Client: The target is PKHD-type hydroxylase tll1907 from Thermosynechococcus vestitus.

Target sequence: MLLQIDRVLTTEELNQLNTLLQAGVFEDGKWTAGIYAKTVKDNQQLVQEGEEYRVASEIVLSALSRNQLFQAYVQPKIIGPLLFSRYEVGMAYGTHTDNALMGSGDQLRRSDVSLTIFLNDPFAYEGGALVLDTSLGEQYFKLPAGSMIVYPSIFLHRVETVSKGVRLVAVAWVQSLIRDPLERELLFELDTVRRSLFEKQGKTVDFDLLCKVYSNLLRKWAEI

Starting binder: MKFKNYTMLHDIFTDFFKRKKEENPGKSALDIYMEFLEEYGDDLSALLRRQLLFIYGQKLYEN

Computed backbone of the complex, before any changes:
């Protein structure tokens, strides 16, 4: 399932991020793409060795850690390194699937869930929609600054050519505690029922049994 | 009205939810969701109706 999360970043955090990205050094984005995806990747990314990247990454990771919806839906174990991507006029990312495994050695991780945080106003650029090829057909995302789209890393996707202005996003891949996307959906649905039940009835026998079922499914499926 | 994609559904439900909460702050998220289904349910495909369940669920984390 797709999940749009609004206001992941505050106005102040967005202002800080945009200042950091303006001051930062960008390099060719192809270096973080797999061997096939790099043939269609035409963008730039903030260099990861600078002060701007370090501070920008801390801001985003802090925002993700405090977002209860992100935590409950994704159940993150490892959030991979943030990419801060810039698309200037004529830049795009053609149709691809992300690498299933990312990193190397003891930092090897699955890409179970993808996230894209939009960092500037959708009216500041033309084109540049994120396009996901889903069972609902093609889904287009050009979200307000500070909003995020979260989706399973199983879809073909692209970024449309930017025809005017500049597109700024933060991207990451998450290894979830729950490998299977259907199991993540079931846990989220069960937690939805549990929260609704608690709001209406408080702590009851049915609520306690729901907590037991939820916790035991989490013990059964989670991969620490 | 026929819902054609995720973004249309997300934005219309989010606006509907906000209005219903402003009109009656005590109304539960579930009641608002059921009212939306009563009014718009026939305009949703099966896949979008399932997607709506997740959009409804996220409202329980935003309060």
């Amino acid at each position: 399932m797709l999940l749009q999360i609004d206001r992941v970043l505050t106005t102040e955090e967005l202002n800080q991020l945009n200042t950091l990205l303006q001051a930062g050094v960008f390099e060719d984005g192809k270096w973080t793409a797999g061997i096939y995806a790099k043939t269609v990747k035409d963008n730039q990314q903030l260099v990861q060795e600078g002060e701007e990247y370090r501070v920008a990454s801390e801001i985003v990771l802090s925002a993700l850690s405090r977002n209860q919806l992100f935590q409950a839906y994704v159940q993150p174990k490892i959030i991979g390194p943030l990419l801060f991507s810039r698309y200037e006029v004529g830049m795009a990312y053609g149709t691809h699937t992300d690498n299933a495994l990312m990193g190397s050695g003891d930092q090897l991780r699955r890409s179970d869930v993808s996230l894209t945080i939009f960092l500037n106003d959708p009216f500041a650029y033309e084109g540049g929609a994120l396009v996901l090829d889903t069972s609902l057909g093609e889904q287009y995302f050009k979200l307000p600054a500070g909003s995020m789209i979260v989706y399973p890393s199983i879809f073909l996707h692209r970024v449309e050519t930017v025809s005017k202005g500049v597109r700024l996003v933060a991207v990451a891949w998450v290894q979830s505690l729950i490998r299977d996307p259907l199991e993540r959906e079931l846990l989220f649905e069960l937690d939805t029922v549990r929260r609704s039940l608690f709001e209406k009835q408080g702590k009851t026998v049915d609520f306690d049994l729901l907590c037991k079922v939820y916790s035991n499914l989490l013990r059964k499926w989670a991969e620490i | 009205m026929k819902f054609k994609n995720y973004t249309m559904l997300h934005d219309i439900f989010t606006d509907f939810f906000k209005r219903k909460k402003e009109e009656n702050p005590g109304k539960s998220a579930l009641d608002i969701y059921m009212e939306f289904l009563e009014e718009y349910g026939d305009d949703l495909s099966a896949l979008l109706r399932r997607q709506l369940l997740f959009i409804y669920g996220q409202k329980l984390y935003e309060n």

Consultant: All structures and outcomes here are computed predictions, with nothing measured by experiment.

Client: The first trial is F54Y, in the binder's third helix. What happens?

Consultant: Computed binding goes up slightly, and this variant becomes the current lead. The binder's Phe54 lies against the target's Met1, Tyr73, Glu185, Phe188 and Glu189. Tyrosine keeps those neighbours and adds a hydrogen bond to Glu189. A ring tipped with a hydroxyl probably suits a site that is partly hydrophobic and partly acidic.

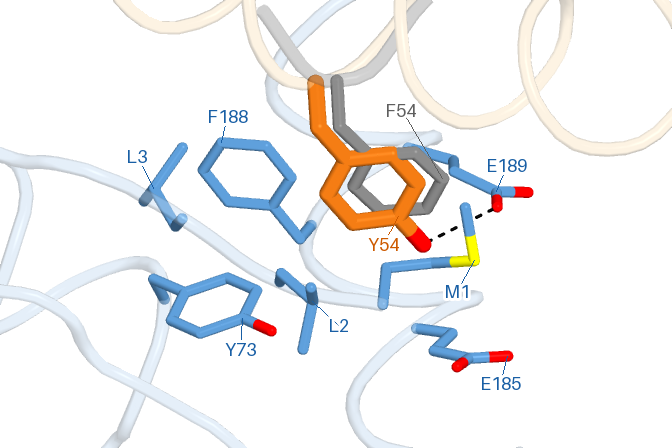
F54Y, with the old side chain gray, the new one orange, and target residues including Tyr73, Phe188 and Glu189 blue. Each close-up shows one of several predicted models, with close polar atoms joined by dashes; the description keeps to bonds found in a majority of the models.

Client: What about L47E, in the same helix?

Consultant: Computed binding holds steady, so Leu47 stays. Leucine rests on the target's Ser135 and Leu136, while glutamate hydrogen-bonds to Ser135 and still touches Leu136. Hydrogen bonds appear elsewhere too, but salt bridges to the target's Glu189 and Lys200 disappear, so gains and losses may cancel.

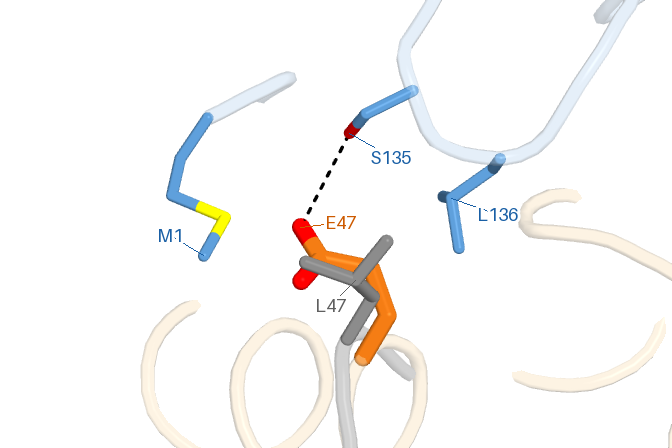
L47E beside the target's Met1, Ser135 and Leu136.

Client: How does H10K, in the first helix, fare?

Consultant: Computed binding goes down sharply, and the replacement is dropped. The binder's His10 sits against the target's Gln4. With lysine, the binder cannot be placed reliably, so there are no new contacts to compare. A flexible, charged chain may be a poor substitute for a flat ring here.

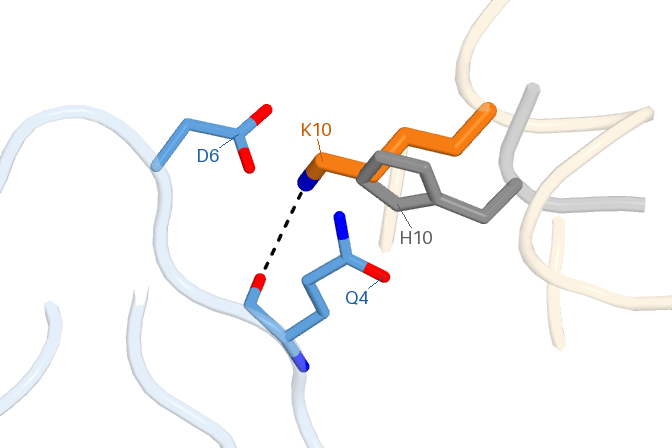
H10K near the target's Gln4 and Asp6.

Client: And H10W at that position?

Consultant: This time computed binding is about the same, and the current lead keeps His10. Tryptophan leans on the target's Gln4 just as histidine does. That fits the idea that a ring is useful here, although a larger one brings no evident benefit.

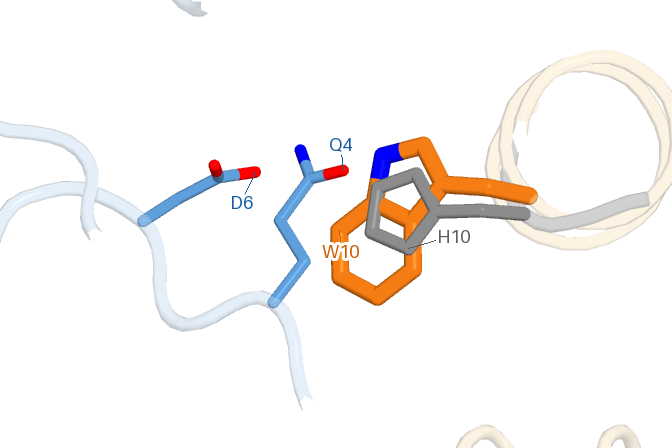
H10W with the target's Gln4 and Asp6.

Client: What does D31Y do in the second helix?

Consultant: It sends computed binding down, so Asp31 is retained. Aspartate forms a salt bridge with the target's Lys200, whereas the uncharged tyrosine finds no lasting partner. The binder's Ser28, Ala29 and Leu30 also lose contacts with the target's Glu199 and Lys200, suggesting that the charge pair holds this whole stretch in place.

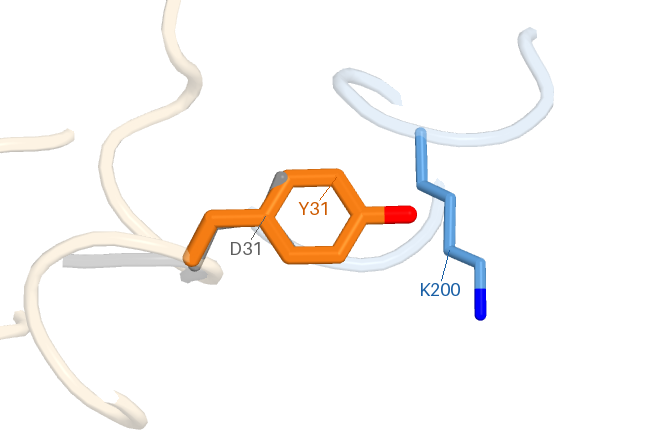
D31Y and the target's Lys200.

Client: Back in the third helix, what comes of Q58A?

Consultant: Computed binding goes up, and Ala58 joins Tyr54 in the current lead. Glutamine touches the target's Leu69 and hydrogen-bonds to the backbone of its Gln4; alanine keeps only the Leu69 contact. That loss does not explain a gain. Perhaps the small, helix-favoring residue lets the helix settle better, since the binder's Tyr54 now also bonds to the backbone of the target's Glu185.

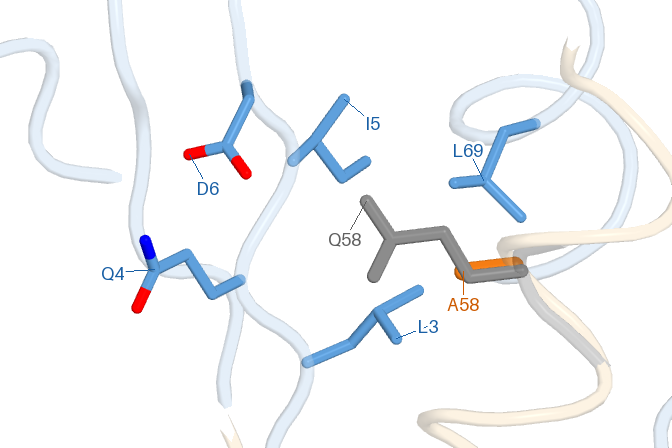
Q58A among target residues including Leu3, Gln4 and Leu69.

Client: Suppose L30Y, in the second helix, is combined with A58Q.

Consultant: Computed binding goes down a long way, and neither is kept. The binder's Leu30 touches the target's Ser196 and Lys200 and bonds through its backbone to Glu199. Tyr30 retains only Lys200, and the neighbouring Asp31 loses its salt bridge. Gln58 recovers its bond to the target's Gln4 backbone but undoes a favorable replacement. This trial cannot divide the blame between them.

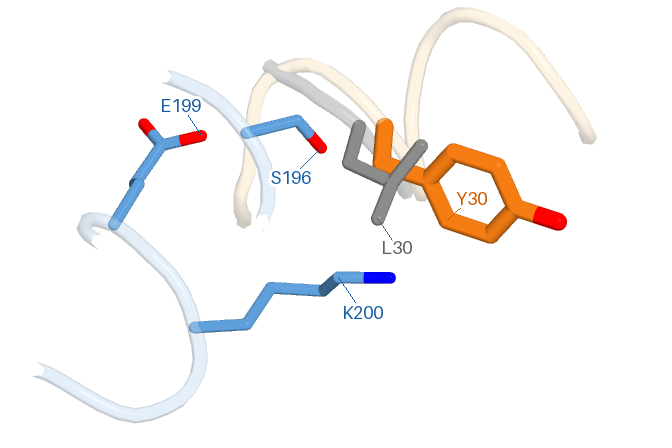
L30Y beside the target's Ser196, Glu199 and Lys200.

Client: What if L30Y comes with N5Y, in the loop before the first helix?

Consultant: There is no real change in computed binding, so the current lead stands. Tyr30 only grazes the target's Ser196, Glu199 and Lys200. Tyr5 settles against the target's Tyr140, whereas Asn5 merely brushes Gln139. Either a gain offsets a loss, or both replacements matter little here.

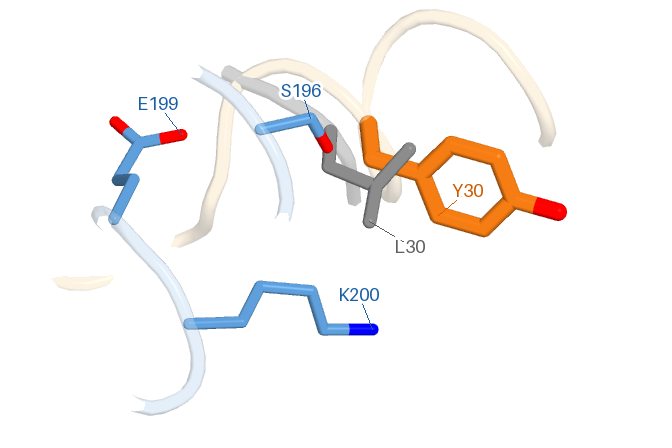
L30Y with the target's Ser196, Glu199 and Lys200.

Client: How about L53F, in the third helix?

Consultant: Computed binding stays level, and Leu53 remains. Leucine contacts the target's Glu189, and phenylalanine reaches Thr192 as well. There seems to be room for a ring, but covering more of these polar residues apparently earns little.

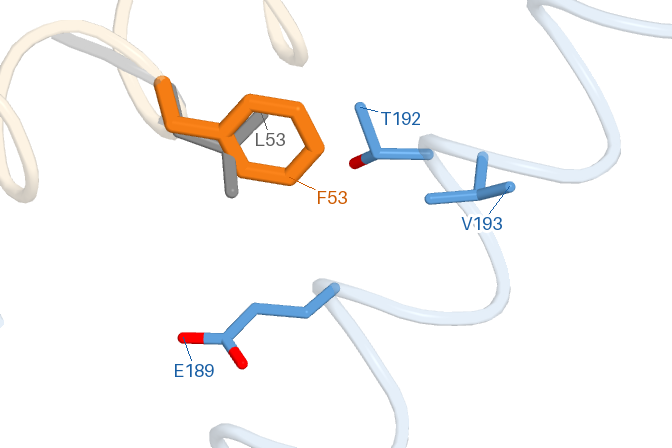
L53F near the target's Glu189, Thr192 and Val193.

Client: What is the effect of N5S?

Consultant: It leaves computed binding about where it is and is not adopted. Asparagine and serine both just skim the target's Gln139, so this exchange of small polar residues probably has little to act on.

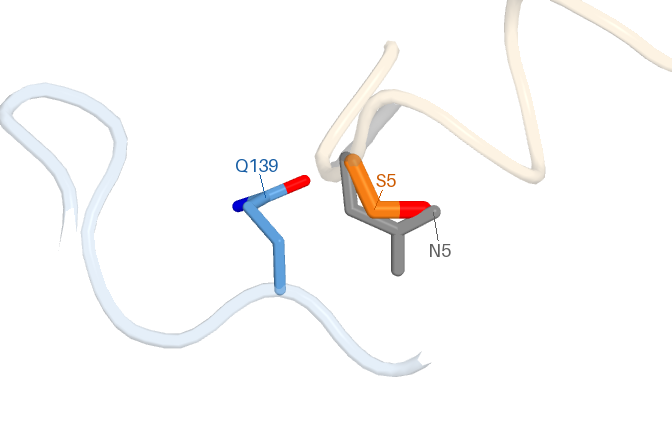
N5S next to the target's Gln139.

Client: And Y6L, in the first helix?

Consultant: Here computed binding goes down, so Tyr6 stays. Tyrosine nestles against the target's Leu2, Leu3, Gln4 and Phe141 and hydrogen-bonds to the Gln4 backbone. Leucine keeps the backbone bond from position 6 to the target's Gln139 and touches Leu2, Leu136 and Gln139, but gives up Leu3, Gln4 and Phe141. It likely lacks the reach and the polar tip to engage those strand residues.

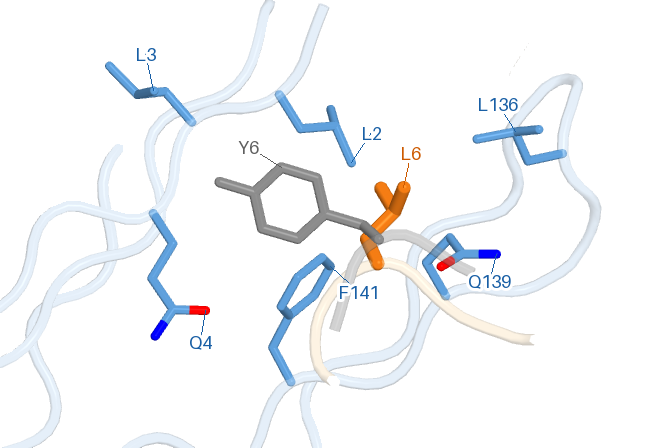
Y6L among target residues including Leu2, Leu3, Gln4 and Phe141.

Client: What happens when N5S is paired with L48F, in the third helix?

Consultant: Computed binding goes up a little, and both enter the current lead. Ser5 remains at the fringe of the target's Gln139. Phe48, like leucine, lies on the target's Leu136, which now meets the binder's Gln51 and parts from its Leu47. Since N5S alone is neutral, the broader hydrophobic face of phenylalanine is the likelier cause.

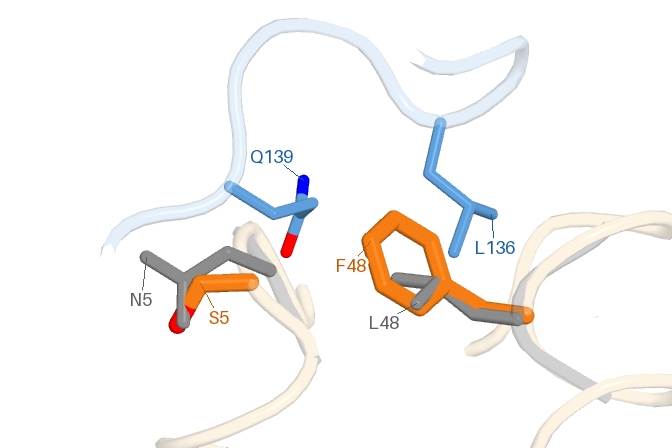
L48F and N5S with the target's Leu136 and Gln139.

Client: Where does H10Y leave things?

Consultant: Computed binding is essentially unchanged, and His10 is kept. Tyrosine preserves the contact with the target's Gln4 and adds a hydrogen bond to Asp6, while some contacts with its Ser196 and Lys200 fade. Again a ring is tolerated. A new hydrogen bond need not help, because its partners must give up bonds to water.

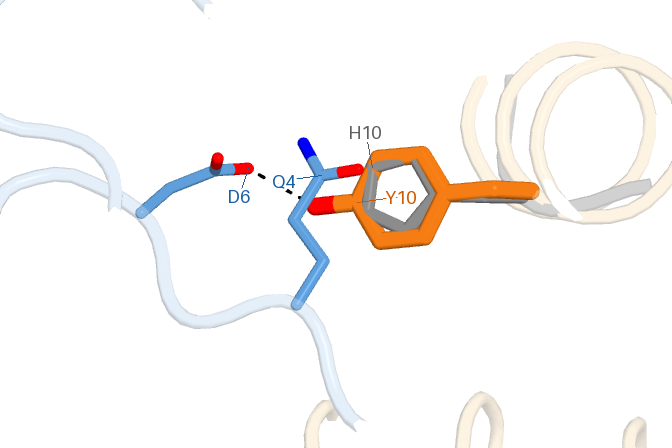
H10Y beside the target's Gln4 and Asp6.

Client: What if S5N puts the asparagine back?

Consultant: Computed binding hardly moves, so Ser5 carries on. Either residue makes only glancing contact with the target's Gln139. This supports the inference that Phe48 supplies the small gain when it arrives alongside Ser5.

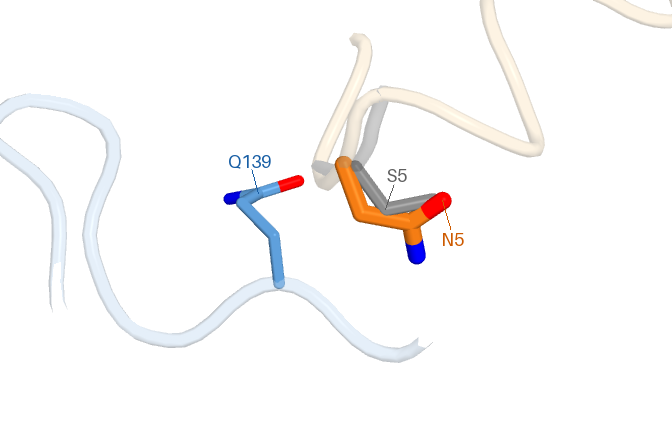
S5N near the target's Gln139.

Client: How does Y6F turn out?

Consultant: Computed binding goes down, and the current lead keeps its tyrosine. Phenylalanine still meets the target's Leu2, Gln139 and Phe141, but loses Leu3 and Gln4, including the hydrogen bond to the Gln4 backbone. The side chains differ only by a hydroxyl, so that group probably anchors the ring against the strand, which also fits the leucine result.

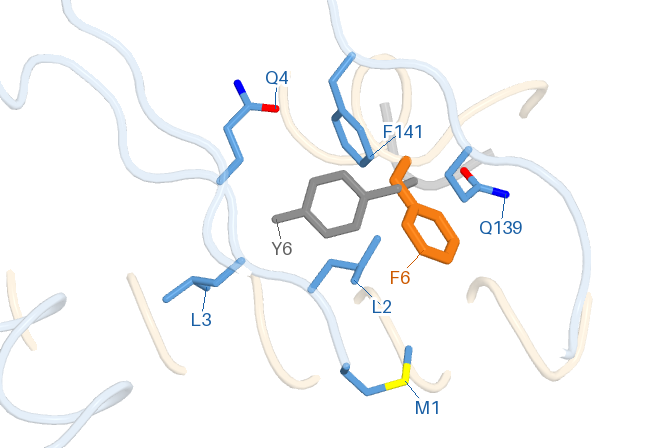
Y6F with target residues including Leu3, Gln4, Gln139 and Phe141.

Client: What about Q51V together with Y54H, both in the third helix?

Consultant: The pair takes computed binding down and is set aside. The binder's Gln51 touches the target's Met1, Leu2 and Leu136 and hydrogen-bonds to the Leu2 backbone; valine reaches only Leu136. His54 bonds to the target's Tyr73 and Glu189, but lacks tyrosine's contact with Met1 and its bond to the Glu185 backbone. Both shorter side chains withdraw from the start of the target chain, so either could contribute.

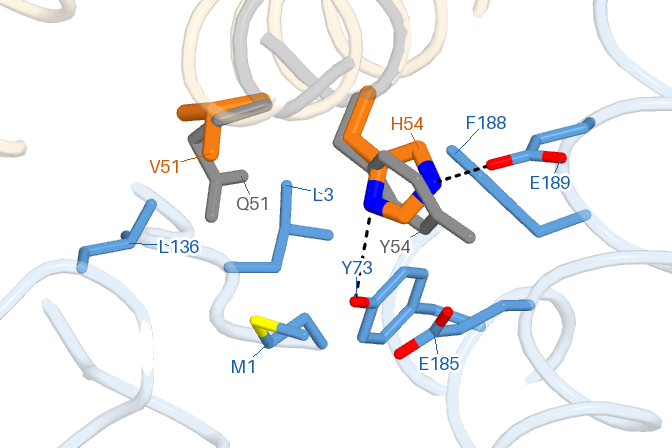
Q51V and Y54H among target residues including Met1, Tyr73, Leu136 and Glu189.

Client: What does N63L do at the binder's C-terminus?

Consultant: Computed binding edges up, making this the current lead. Asn63 has no stable contact with the target, whereas leucine rests against its Glu199, plausibly along the carbon portion of that side chain. The binder's Lys21 also gains a salt bridge to Glu199, and its Leu30 touches the target's Lys200 again, so some of the benefit may be indirect.

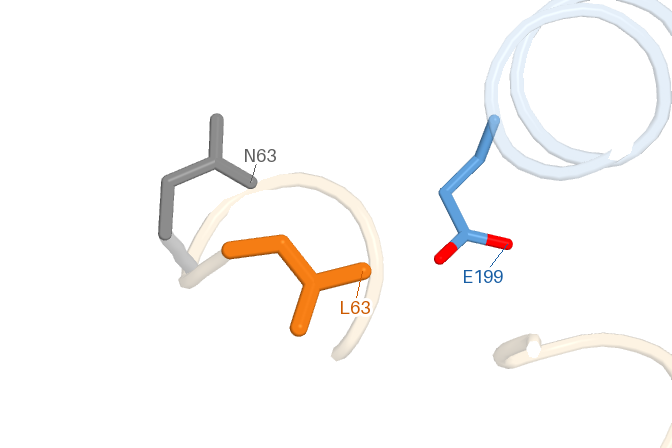
N63L beside the target's Glu199.

Client: And S5A, in the loop at the other end?

Consultant: Computed binding is much the same, so Ser5 stays. Alanine, like serine, scarcely reaches the target's Gln139. Contacts shift elsewhere without net effect, and the serine hydroxyl appears dispensable.

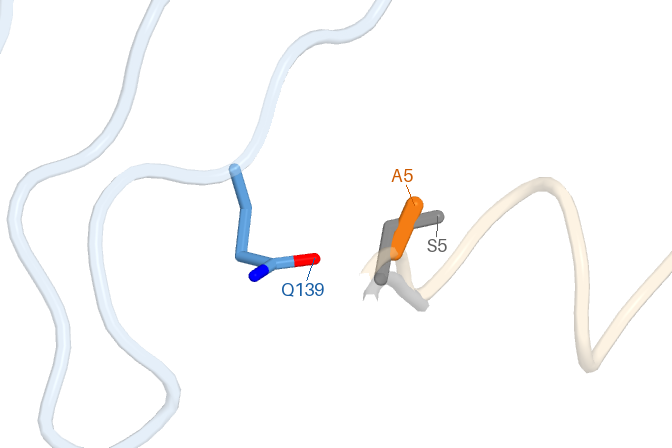
S5A with the target's Gln139.

Client: What comes of combining Y6F and Q51L?

Consultant: Computed binding goes down steeply, and both are rejected. No dependable arrangement of the complex emerges, so the new contacts are unknown. The replacements remove the groups with which the binder's Tyr6 and Gln51 bond to the target's backbone at Gln4 and Leu2. Y6F alone costs less in an earlier design, which suggests that losing glutamine adds to the damage.

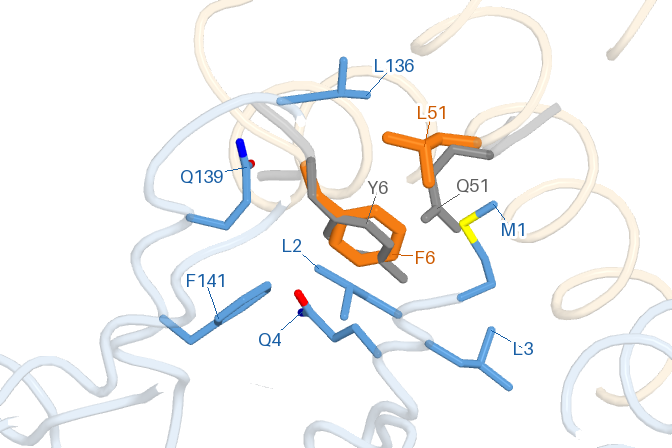
Y6F and Q51L among target residues including Met1, Leu2, Gln4 and Phe141.

Client: Which design comes out best overall?

Consultant: The one carrying N5S, L48F, F54Y, Q58A and N63L. Its computed binding is far above that of the starting binder, and its interface is predicted with confidence.

Final binder: MKFKSYTMLHDIFTDFFKRKKEENPGKSALDIYMEFLEEYGDDLSALFRRQLLYIYGAKLYEL

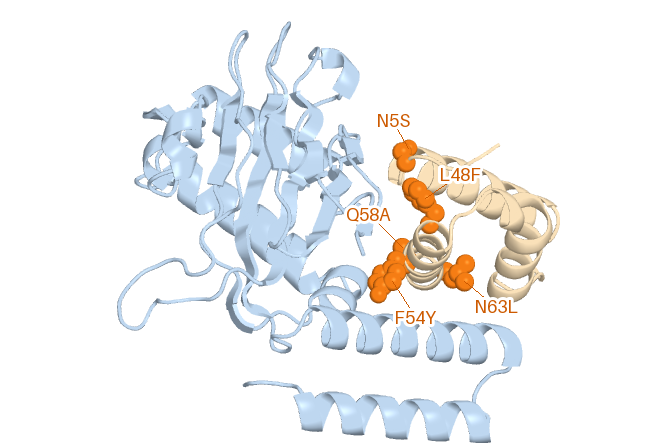
The whole final complex, with the target pale blue, the binder pale orange, and side chains that differ from the start as orange spheres.

Client: So what does this target want from a binder?

Consultant: The predictions favor side chains that combine close packing with a well-placed polar group. The binder's Tyr6 and Gln51 bond to the backbone near the start of the target chain, although position 51 is never varied alone. Its Tyr54 fills the mixed site around the target's Phe188 and Glu189, and its acidic Asp31 pairs with the target's Lys200. The binder's Arg50, Tyr56, Leu60 and Tyr61 also line the target's helices, but no trial tests them.

Elsewhere on the binder, the predictions prefer a small alanine at 58 and a ring at 10, with milder preferences for leucine at 63 and probably phenylalanine at 48. Position 5 is permissive, and neither glutamate at 47 nor extra bulk at 53 adds anything. They disfavor lysine at 10, trading the charge at 31 for tyrosine, shortening 51 and 54 together, pairing Tyr30 with Gln58, and removing the hydroxyl at 6, especially when Gln51 is replaced as well.